Side-chain changes in a minibinder against an Rpn family protein

The target is an Rpn family recombination-promoting nuclease, or putative transposase, from Oscillatoriales, and the sequence used may represent one domain of it. Its binding site comprises a β-strand and the neighbouring helices and loops.

Target sequence: MQVLSVTAFEKRVVYNLCKTYGNQLKTREGYRKLKPVIALTITNFEMFEETGKYINHFVFKEKEQLFDYRDEEVAMIFVELPKFPKELEDLGGATLSFSSLEDLLNWLK

Starting minibinder of 75 residues: RRRYRIVRSSSRGGRRYRIVYRSSSSSDDDEEEVEVMVEADNGDRVILVELISRNANVELALRIVQEAAEALARQ

In silico complex, binder last:
């Protein structure tokens, strides 16, 4: 059996981010009400062969000079659990890992 | 065809979140994909949390989702 396309998952992440950002406004509301939307995606599989980092932060940047576009109105953060220094699947001995994951989630609030 | 299930909806400290559990089931075939989405609004920004699991380790994925949801609820 064929595995579903990885591009469908990746497109879904972008779609949900854009939908969440756009859905903040009702008819006749001003654009000032828009708040930043950060999409945090946690996977139990590897996504980015380009890096060994377990957390990757994607933002809008000017293509050549790489400075940020104003405020971070939209961003994608990917956390790849298989790359985490201690395996979360072996959670019995990873009290620090649980605390670290909770701290990460609290920071993103 | 995917099924959607709302696992939990809660509000704490004026913040809201909603958990939508989705399980892709093609009868009794192979791996299940578990997807949980949480949208949290903390006043300053909106955080859209999505957890995706691509193997039979469904229990671990659900545990991680539950911990994320509980952490967001403590805010």
């Amino acid at each position: 059996m064929q595995v579903l396309s990885v591009t469908a998952f990746e497109k879904r992440v972008v779609y949900n981010l854009c939908k969440t950002y756009g859905n903040q406004l009702k008819t006749r509301e001003g654009y000032r009400k828009l708040k930043p939307v950060i999409a945090l995606t946690i996977t139990n599989f590897e996504m980015f062969e380009e890096t060994g980092k377990y957390i990757n932060h994607f933002v809008f940047k000017e293509k050549e000079q790489l400075f940020d576009y104003r405020d971070e109105e939209v961003a994608m953060i990917f956390v790849e659990l298989p790359k985490f220094p201690k395996e979360l699947e072996d959670l019995g001995g990873a009290t620090l890992s649980f605390s670290s994951l909770e701290d990460l989630l609290n920071w993103l609030k | 065809r995917r099924r959607y299930r709302i696992v939990r909806s809660s509000s704490r400290g004026g913040r809201r979140y909603r958990i939508v559990y989705r399980s892709s089931s093609s009868s009794d075939d192979d791996e299940e994909e578990v997807e949980v989405m949480v949208e949290a609004d903390n006043g300053d920004r909106v955080i859209l949390v999505e957890l995706i699991s691509r193997n039979a380790n469904v229990e671990l994925a659900l545990r991680i989702v539950q911990e994320a949801a509980e952490a967001l609820a403590r805010q």

All structures and effects on binding described here come from computation, not measurement. At the start, the binder's fourth strand pairs with the target through backbone hydrogen bonds running from target Pro36 to Asn44. Binder Glu33, Glu35 and Glu50 form salt bridges with target Arg12, and binder Asp41 forms one with target Lys35. Each round makes changes to the template, the best binder design so far.

1. Asp29Glu, Ser53Thr and Leu60Phe leave predicted binding about the same and are not kept. In a shifted pose, Thr53 rests against target Asn44 where serine made a hydrogen bond. Position 60 trades a marginal contact with target Glu89 for packing against Ala94 and Thr95, while position 29 has no stable contact.

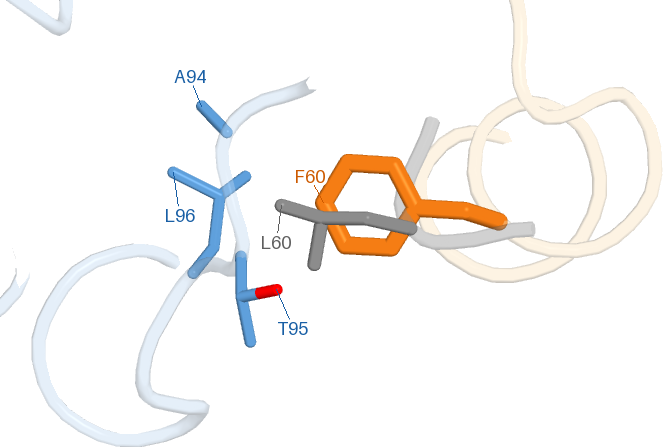
Leu60Phe is shown with the old side chain in gray, the new one in orange, and target Ala94, Thr95 and Leu96 in blue. Here and below, any dashes link polar atoms that lie close in one sampled model; some don't hold up in repeat predictions, and the text doesn't count them.

2. With Ile47Met, Asn55Ser and Ala71Asp, predicted binding is essentially unchanged, and the template stands. Met47 lies more fully against target Ile38, and Ser55 grazes target Asn44. Asp71 brings a negative charge close to target Glu102, which may offset the added packing.

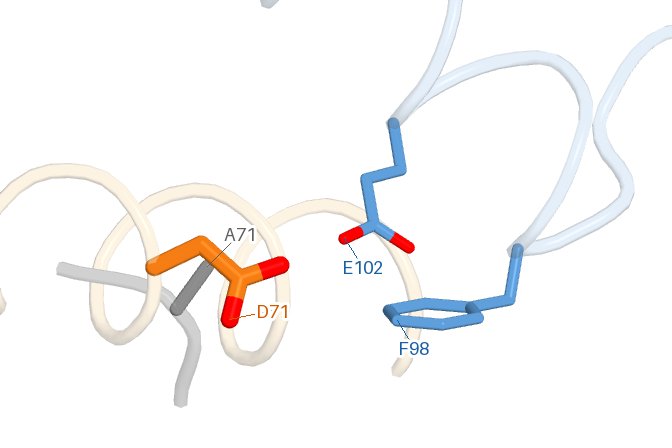
Ala71Asp is shown with target Phe98 and Glu102.

3. Ser53Ala is predicted to bind better and becomes the template. Alanine gives up the hydrogen bond to target Asn44, keeping only a faint contact, while binder Ile52 gains packing against target Thr41. A smaller side chain may let this end of the strand settle more closely.

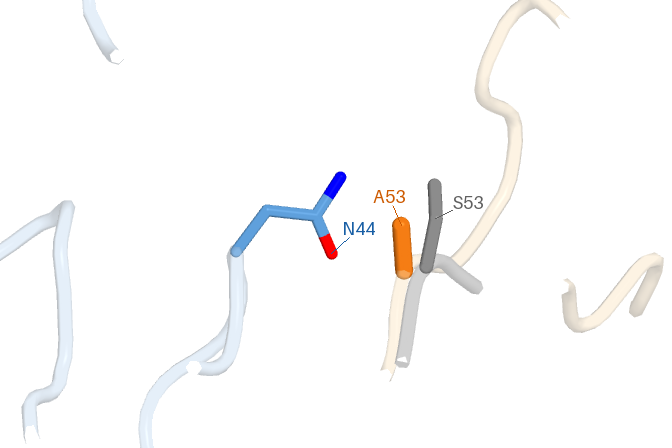
Ser53Ala is shown beside target Asn44.

4. Glu35Tyr and Glu67Arg give a comparable predicted binder and are set aside. Tyr35 still lies against target Arg12 but replaces the salt bridge with a hydrogen bond to target Asn16. On the binder's helix, Arg67 and Ile64 gain contact with target Phe98, without net benefit.

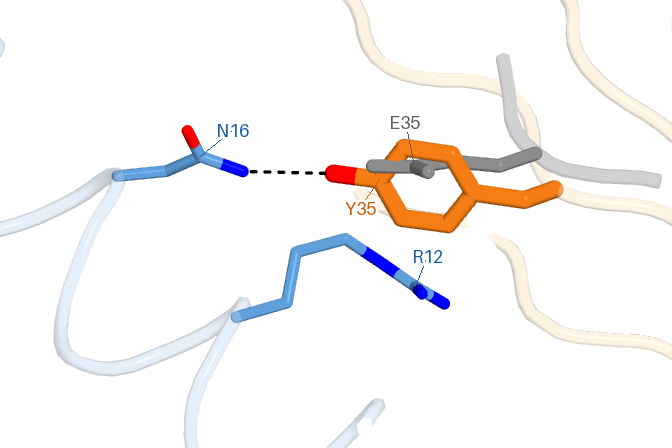
Glu35Tyr appears with target Arg12 and Asn16.

5. Ala53Glu reduces predicted binding, so alanine stays. Glutamate makes fuller contact with target Asn44, yet alanine outperforms it, as it does serine. This suggests that fitting a larger, polar side chain here costs more than the contact returns.

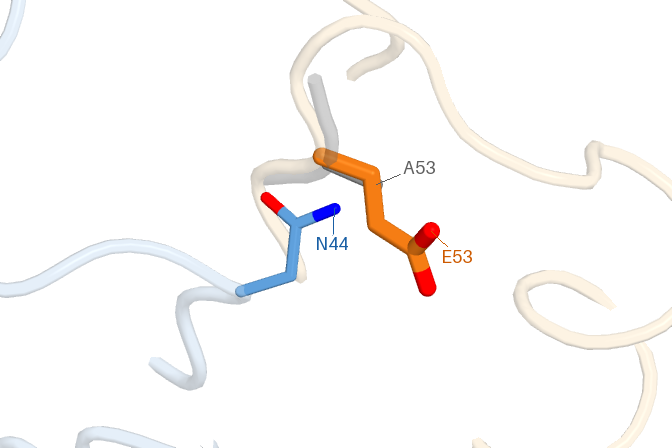
Ala53Glu is shown beside target Asn44.

6. Leu51Tyr has little effect on predicted binding and is not retained. Tyrosine keeps this fourth-strand position against target Ile42 but loses leucine's contact with target Leu96, while binder Ala53 gains packing against target Asn44. The larger ring offers no evident advantage.

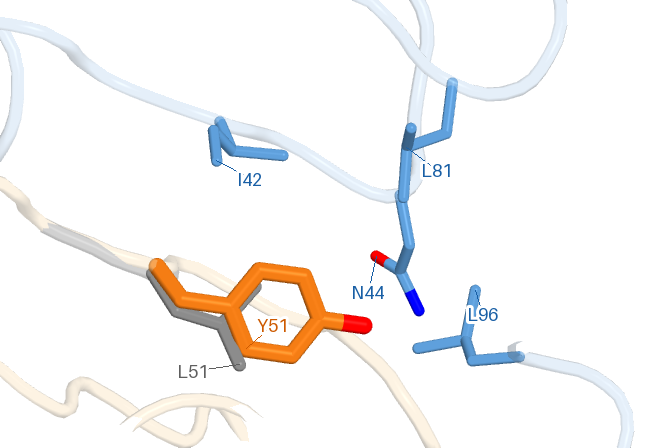
Leu51Tyr appears with target Ile42, Asn44, Leu81 and Leu96.

7. Ile64Leu is predicted to bind about as well as the template, which remains in place. Light contacts from the binder's helix to target Leu96 and Leu101 become firmer packing against Leu96 alone. The two hydrophobic isomers appear interchangeable here.

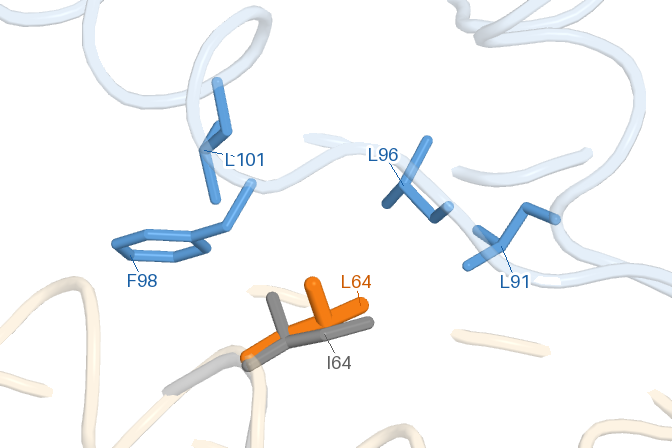
Ile64Leu is shown with target Leu91, Leu96, Phe98 and Leu101.

8. Predicted binding holds level with Glu35Gln, Ala71Leu and Gln75Ile, and none is carried forward. The pose moves, and Gln35 meets target Arg12 through a hydrogen bond instead of a salt bridge. Leu71 loses alanine's contacts with target Phe98 and Glu102, and position 75 has no steady partner before or after.

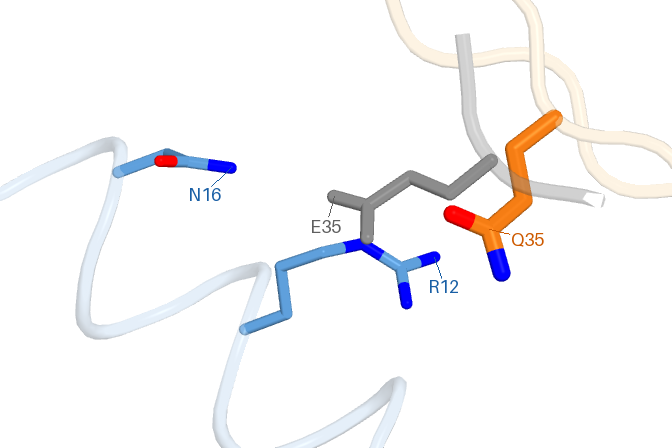
Glu35Gln appears with target Arg12 and Asn16.

9. Glu35His and Leu51Val together improve predicted binding, and both enter the template. His35 lies against target Arg12, with a hydrogen bond replacing the salt bridge, while Val51 keeps contact with target Ile42 but leaves Leu96. The binder also repositions, and its Glu33 loses the salt bridge to target Arg12. These contacts do not readily explain the gain, and neither change can be credited alone.

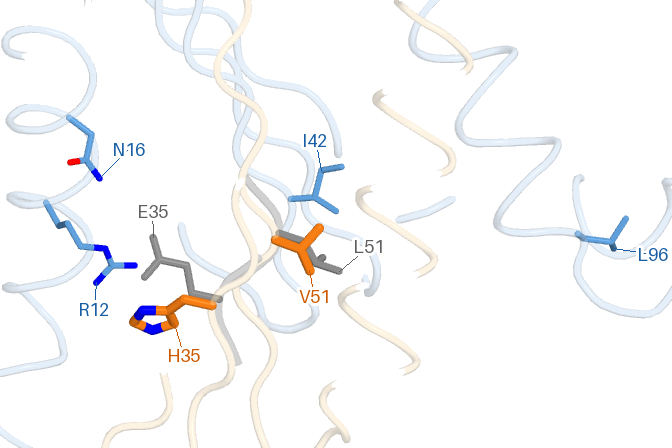
Glu35His and Leu51Val are shown with target Arg12, Asn16, Ile42 and Leu96.

10. Glu31Asp makes no appreciable difference to predicted binding and is dropped. Shortening this loop side chain preserves its charge and removes only a glancing contact with target Gln2.

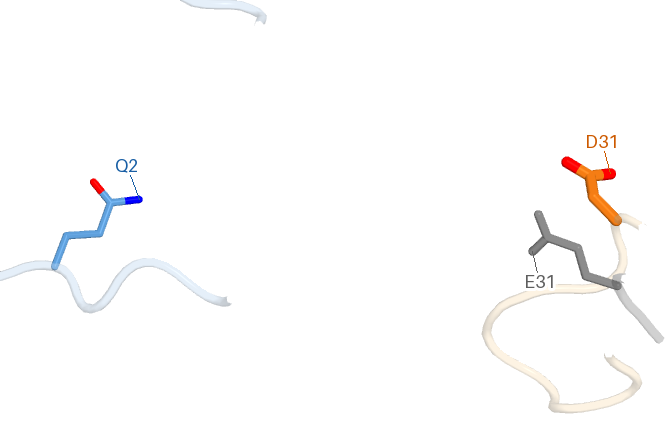
Glu31Asp is shown with target Gln2.

11. Glu50Gln yields a better predicted binder and is adopted. Glutamine keeps the backbone hydrogen bonds to target Leu40 and Ile42, and exchanges the salt bridge with target Arg12 for a hydrogen bond to Asn16 and packing against Thr41. Binder Glu33 regains its bridge to target Arg12, and binder Glu39 and Ile47 gain packing as Val46 and Val49 lose it. A neutral amide, able to donate and accept hydrogen bonds, may suit this spot between the target's helix and strand better than a charge.

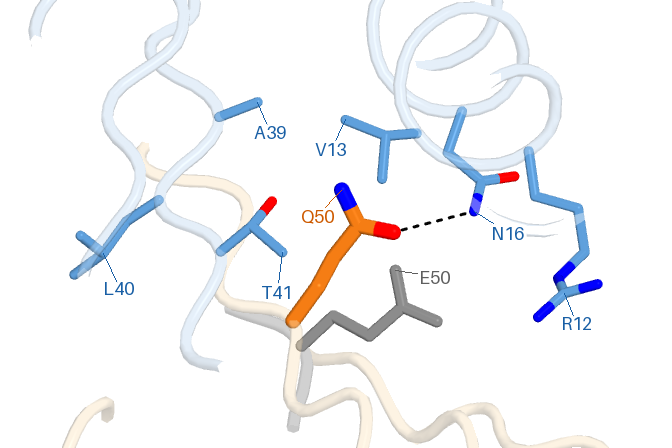
Glu50Gln appears with target Arg12, Asn16, Leu40 and Thr41.

12. Ile52Lys is predicted to bind far worse and is rejected. Lysine maintains strand pairing and still reaches target Phe9 and Phe45, but it loses contact with target Thr41 and puts a positive charge near Arg12. The salt bridge from binder Glu33 to that arginine disappears, as does a hydrogen bond from binder Gln75 to target Asn106. Repulsion and the cost of placing a charge against a hydrophobic patch probably both contribute.

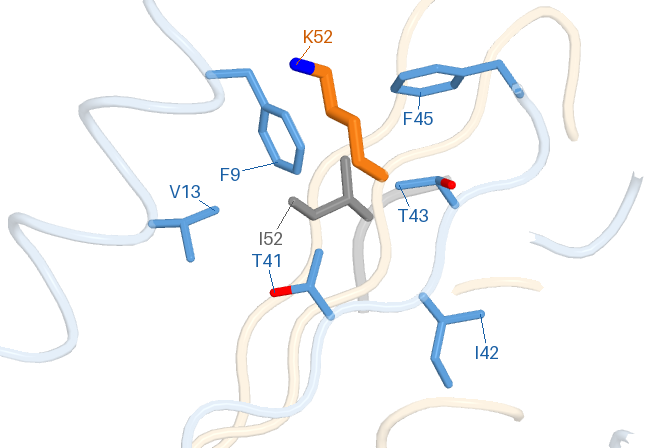
Ile52Lys is shown with target Phe9, Thr41, Ile42 and Phe45.

13. Arg22Met, Glu33Asp and Glu67Asn leave predicted binding much as it is, so the template is retained. Met22 preserves contact with target Arg12 without arginine's like charge, but the shorter Asp33 loses its salt bridge to the same residue, and these effects may cancel. Asn67 lies against target Phe98, as glutamate does.

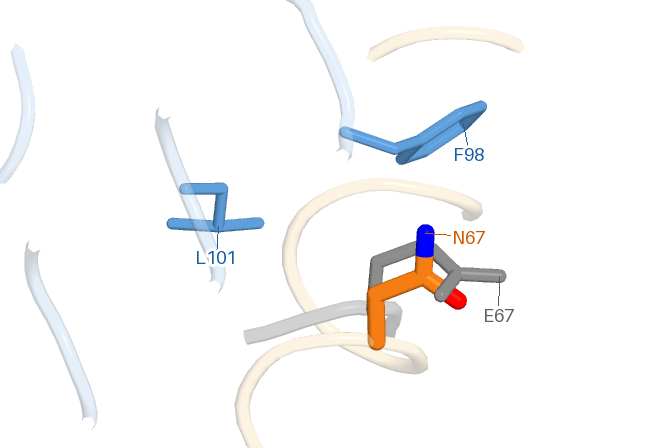
Glu67Asn appears with target Phe98 and Leu101.

14. Asp41Trp, Ala68Lys and Leu72Lys produce a much poorer predicted binder and are discarded. Trp41 meets target Gln24 but forfeits the salt bridge to target Lys35. Lys68 takes alanine's place against target Leu105, while position 72 moves from brushing target Leu105 and Lys109 to brushing Leu108. In the altered pose, the binder's helix loses interactions with target Phe98, Glu102 and Asn106. The missing bridge at position 41 or the new charges beside a hydrophobic surface could be responsible, but the round does not separate them.

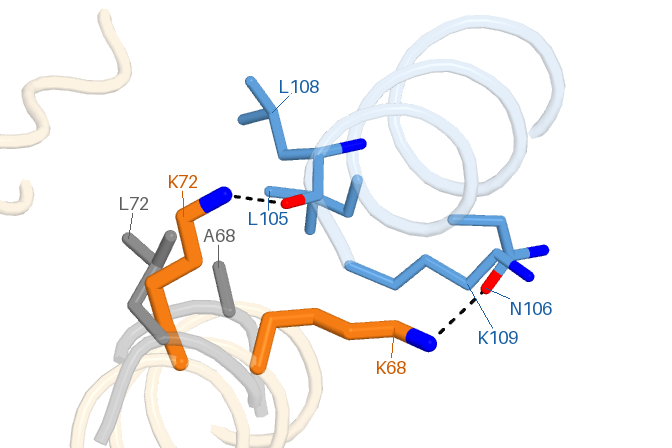
Ala68Lys and Leu72Lys are shown with target Leu105, Asn106, Leu108 and Lys109.

15. After Asp28Glu, Met37Leu and Val46Ile, predicted binding is roughly unchanged, and the template stays. Ile46 adds contacts with target Gln24 and Val37 to its backbone pairing, whereas Leu37 retains little of methionine's contact with target Asn16. Position 28 has no stable contact in either form. Elsewhere, binder Leu72 gains packing while Val51 and Gln75 lose interactions, so gains and losses may balance.

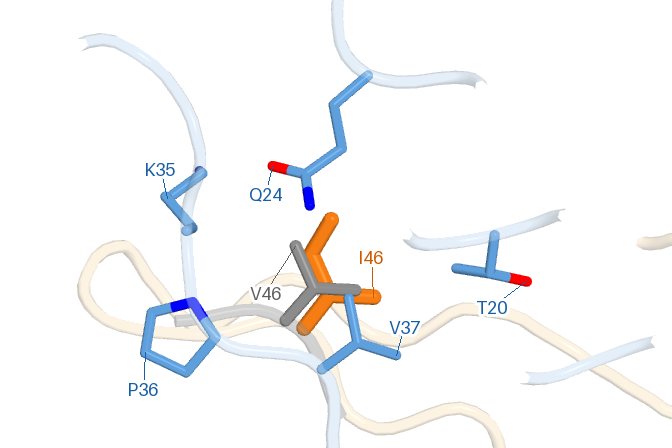
Val46Ile appears with target Gln24, Lys35, Pro36 and Val37.

16. Leu72Asp is predicted to bind worse, and leucine is kept. Leucine only skims target Leu105 and Lys109, and aspartate makes no lasting contact. So small a loss may not be the whole explanation, since aspartate is also less favorable within a helix.

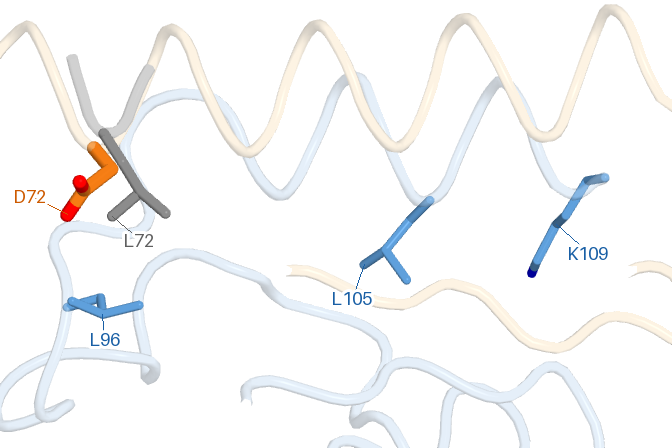
Leu72Asp is shown with target Leu96, Leu105 and Lys109.

17. Glu39Asn gives a similar predicted binder and is not adopted. Glutamate's hydrogen bond and packing with target Thr20 dwindle to a light touch, and binder Gln75 loses its hydrogen bond to target Asn106. Neither interaction appears essential.

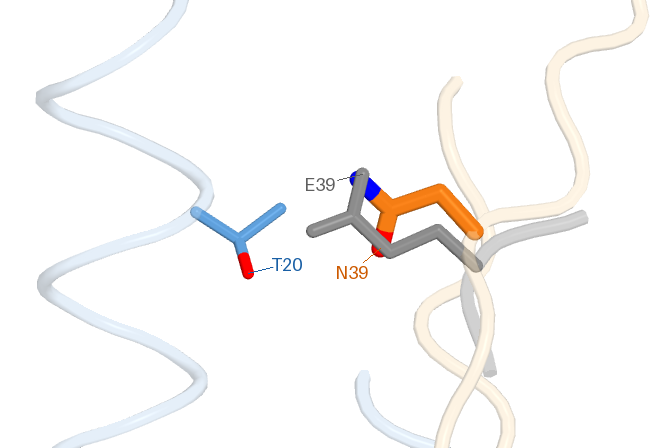
Glu39Asn is shown beside target Thr20.

18. Predicted binding is reduced by His35Glu and Gln50Lys, and the template is unaltered. Glu35 restores a salt bridge to target Arg12. Lys50 keeps the backbone pairing and meets target Val13, but loses glutamine's interactions with target Asn16 and Thr41 and sets a positive charge near Arg12. That repulsion is a plausible cause, although removing histidine may also matter.

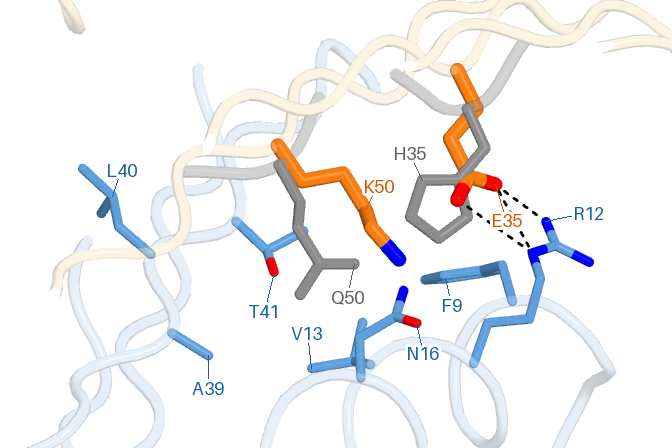
Gln50Lys and His35Glu appear with target Arg12, Val13, Asn16 and Thr41.

19. Ile6Arg, Ser24Arg and Val46Ile improve predicted binding and are all kept. Neither loop position, 6 or 24, contacts the target steadily before or after. Ile46 retains its backbone pairing and adds packing against target Gln24, Lys35 and Val37. Binder Tyr21 now lies against target Arg12, and binder Arg22 no longer holds a like charge near it, though binder Glu39 and Leu48 lose some packing. Because Val46Ile brings no net gain with different partners in round 15, the improvement belongs to the combination.

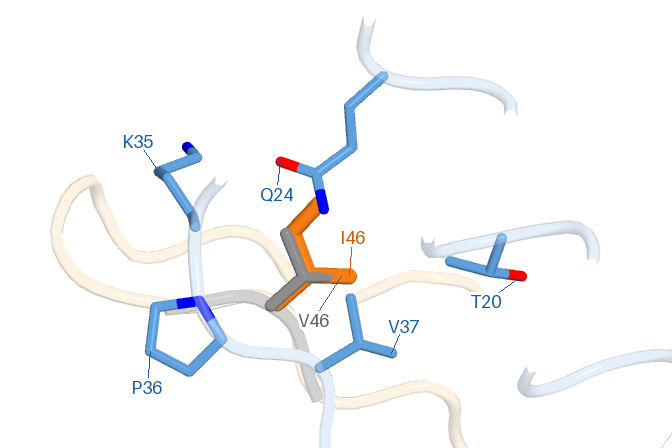
Val46Ile is shown with target Gln24, Lys35, Pro36 and Val37.

The design from round 19 is the best overall. It carries Ile6Arg, Ser24Arg, Glu35His, Val46Ile, Glu50Gln, Leu51Val and Ser53Ala, has a confidently modelled interface, and is predicted to bind far better than the starting design.

Final sequence: RRRYRRVRSSSRGGRRYRIVYRSRSSSDDDEEEVHVMVEADNGDRIILVQVIARNANVELALRIVQEAAEALARQ

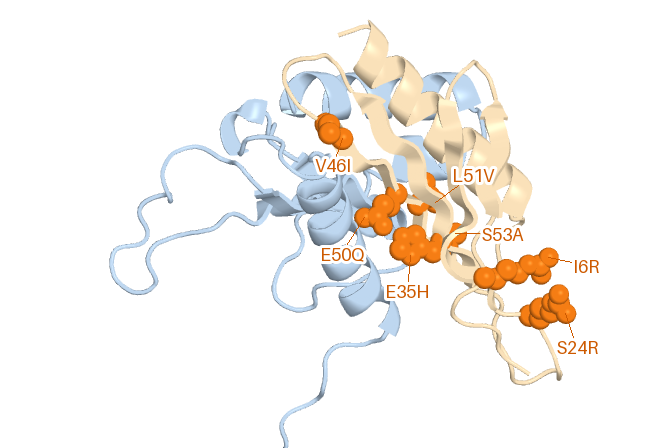
The final complex is shown with the target in pale blue, the binder in pale orange, and the side chains that differ from the start as orange spheres.

Against this target, the predictions favor a binder strand that pairs with the target backbone through positions 46, 48, 50 and 52. The preferred design has isoleucine at 46, leucine at 48, a neutral glutamine at 50 to hydrogen bond with target Asn16 and Thr41, and a hydrophobic isoleucine at 52 against target Phe9 and Phe45. A small alanine is favored at 53, while position 51 accepts hydrophobic side chains of several sizes.

Around this strand, binder Glu33 and His35 engage target Arg12, although position 35 tolerates several polar side chains, and binder Asp41 pairs with target Lys35. The binder's helix adds a second surface, with Leu72 against target Leu105 and Arg74 bridging to target Glu102. The predictions disfavor lysine at 52, glutamate at 53 and aspartate at 72. With less certainty, because the changes come in combination, they also argue against lysine at 50, 68 or 72 and against replacing Asp41 with tryptophan.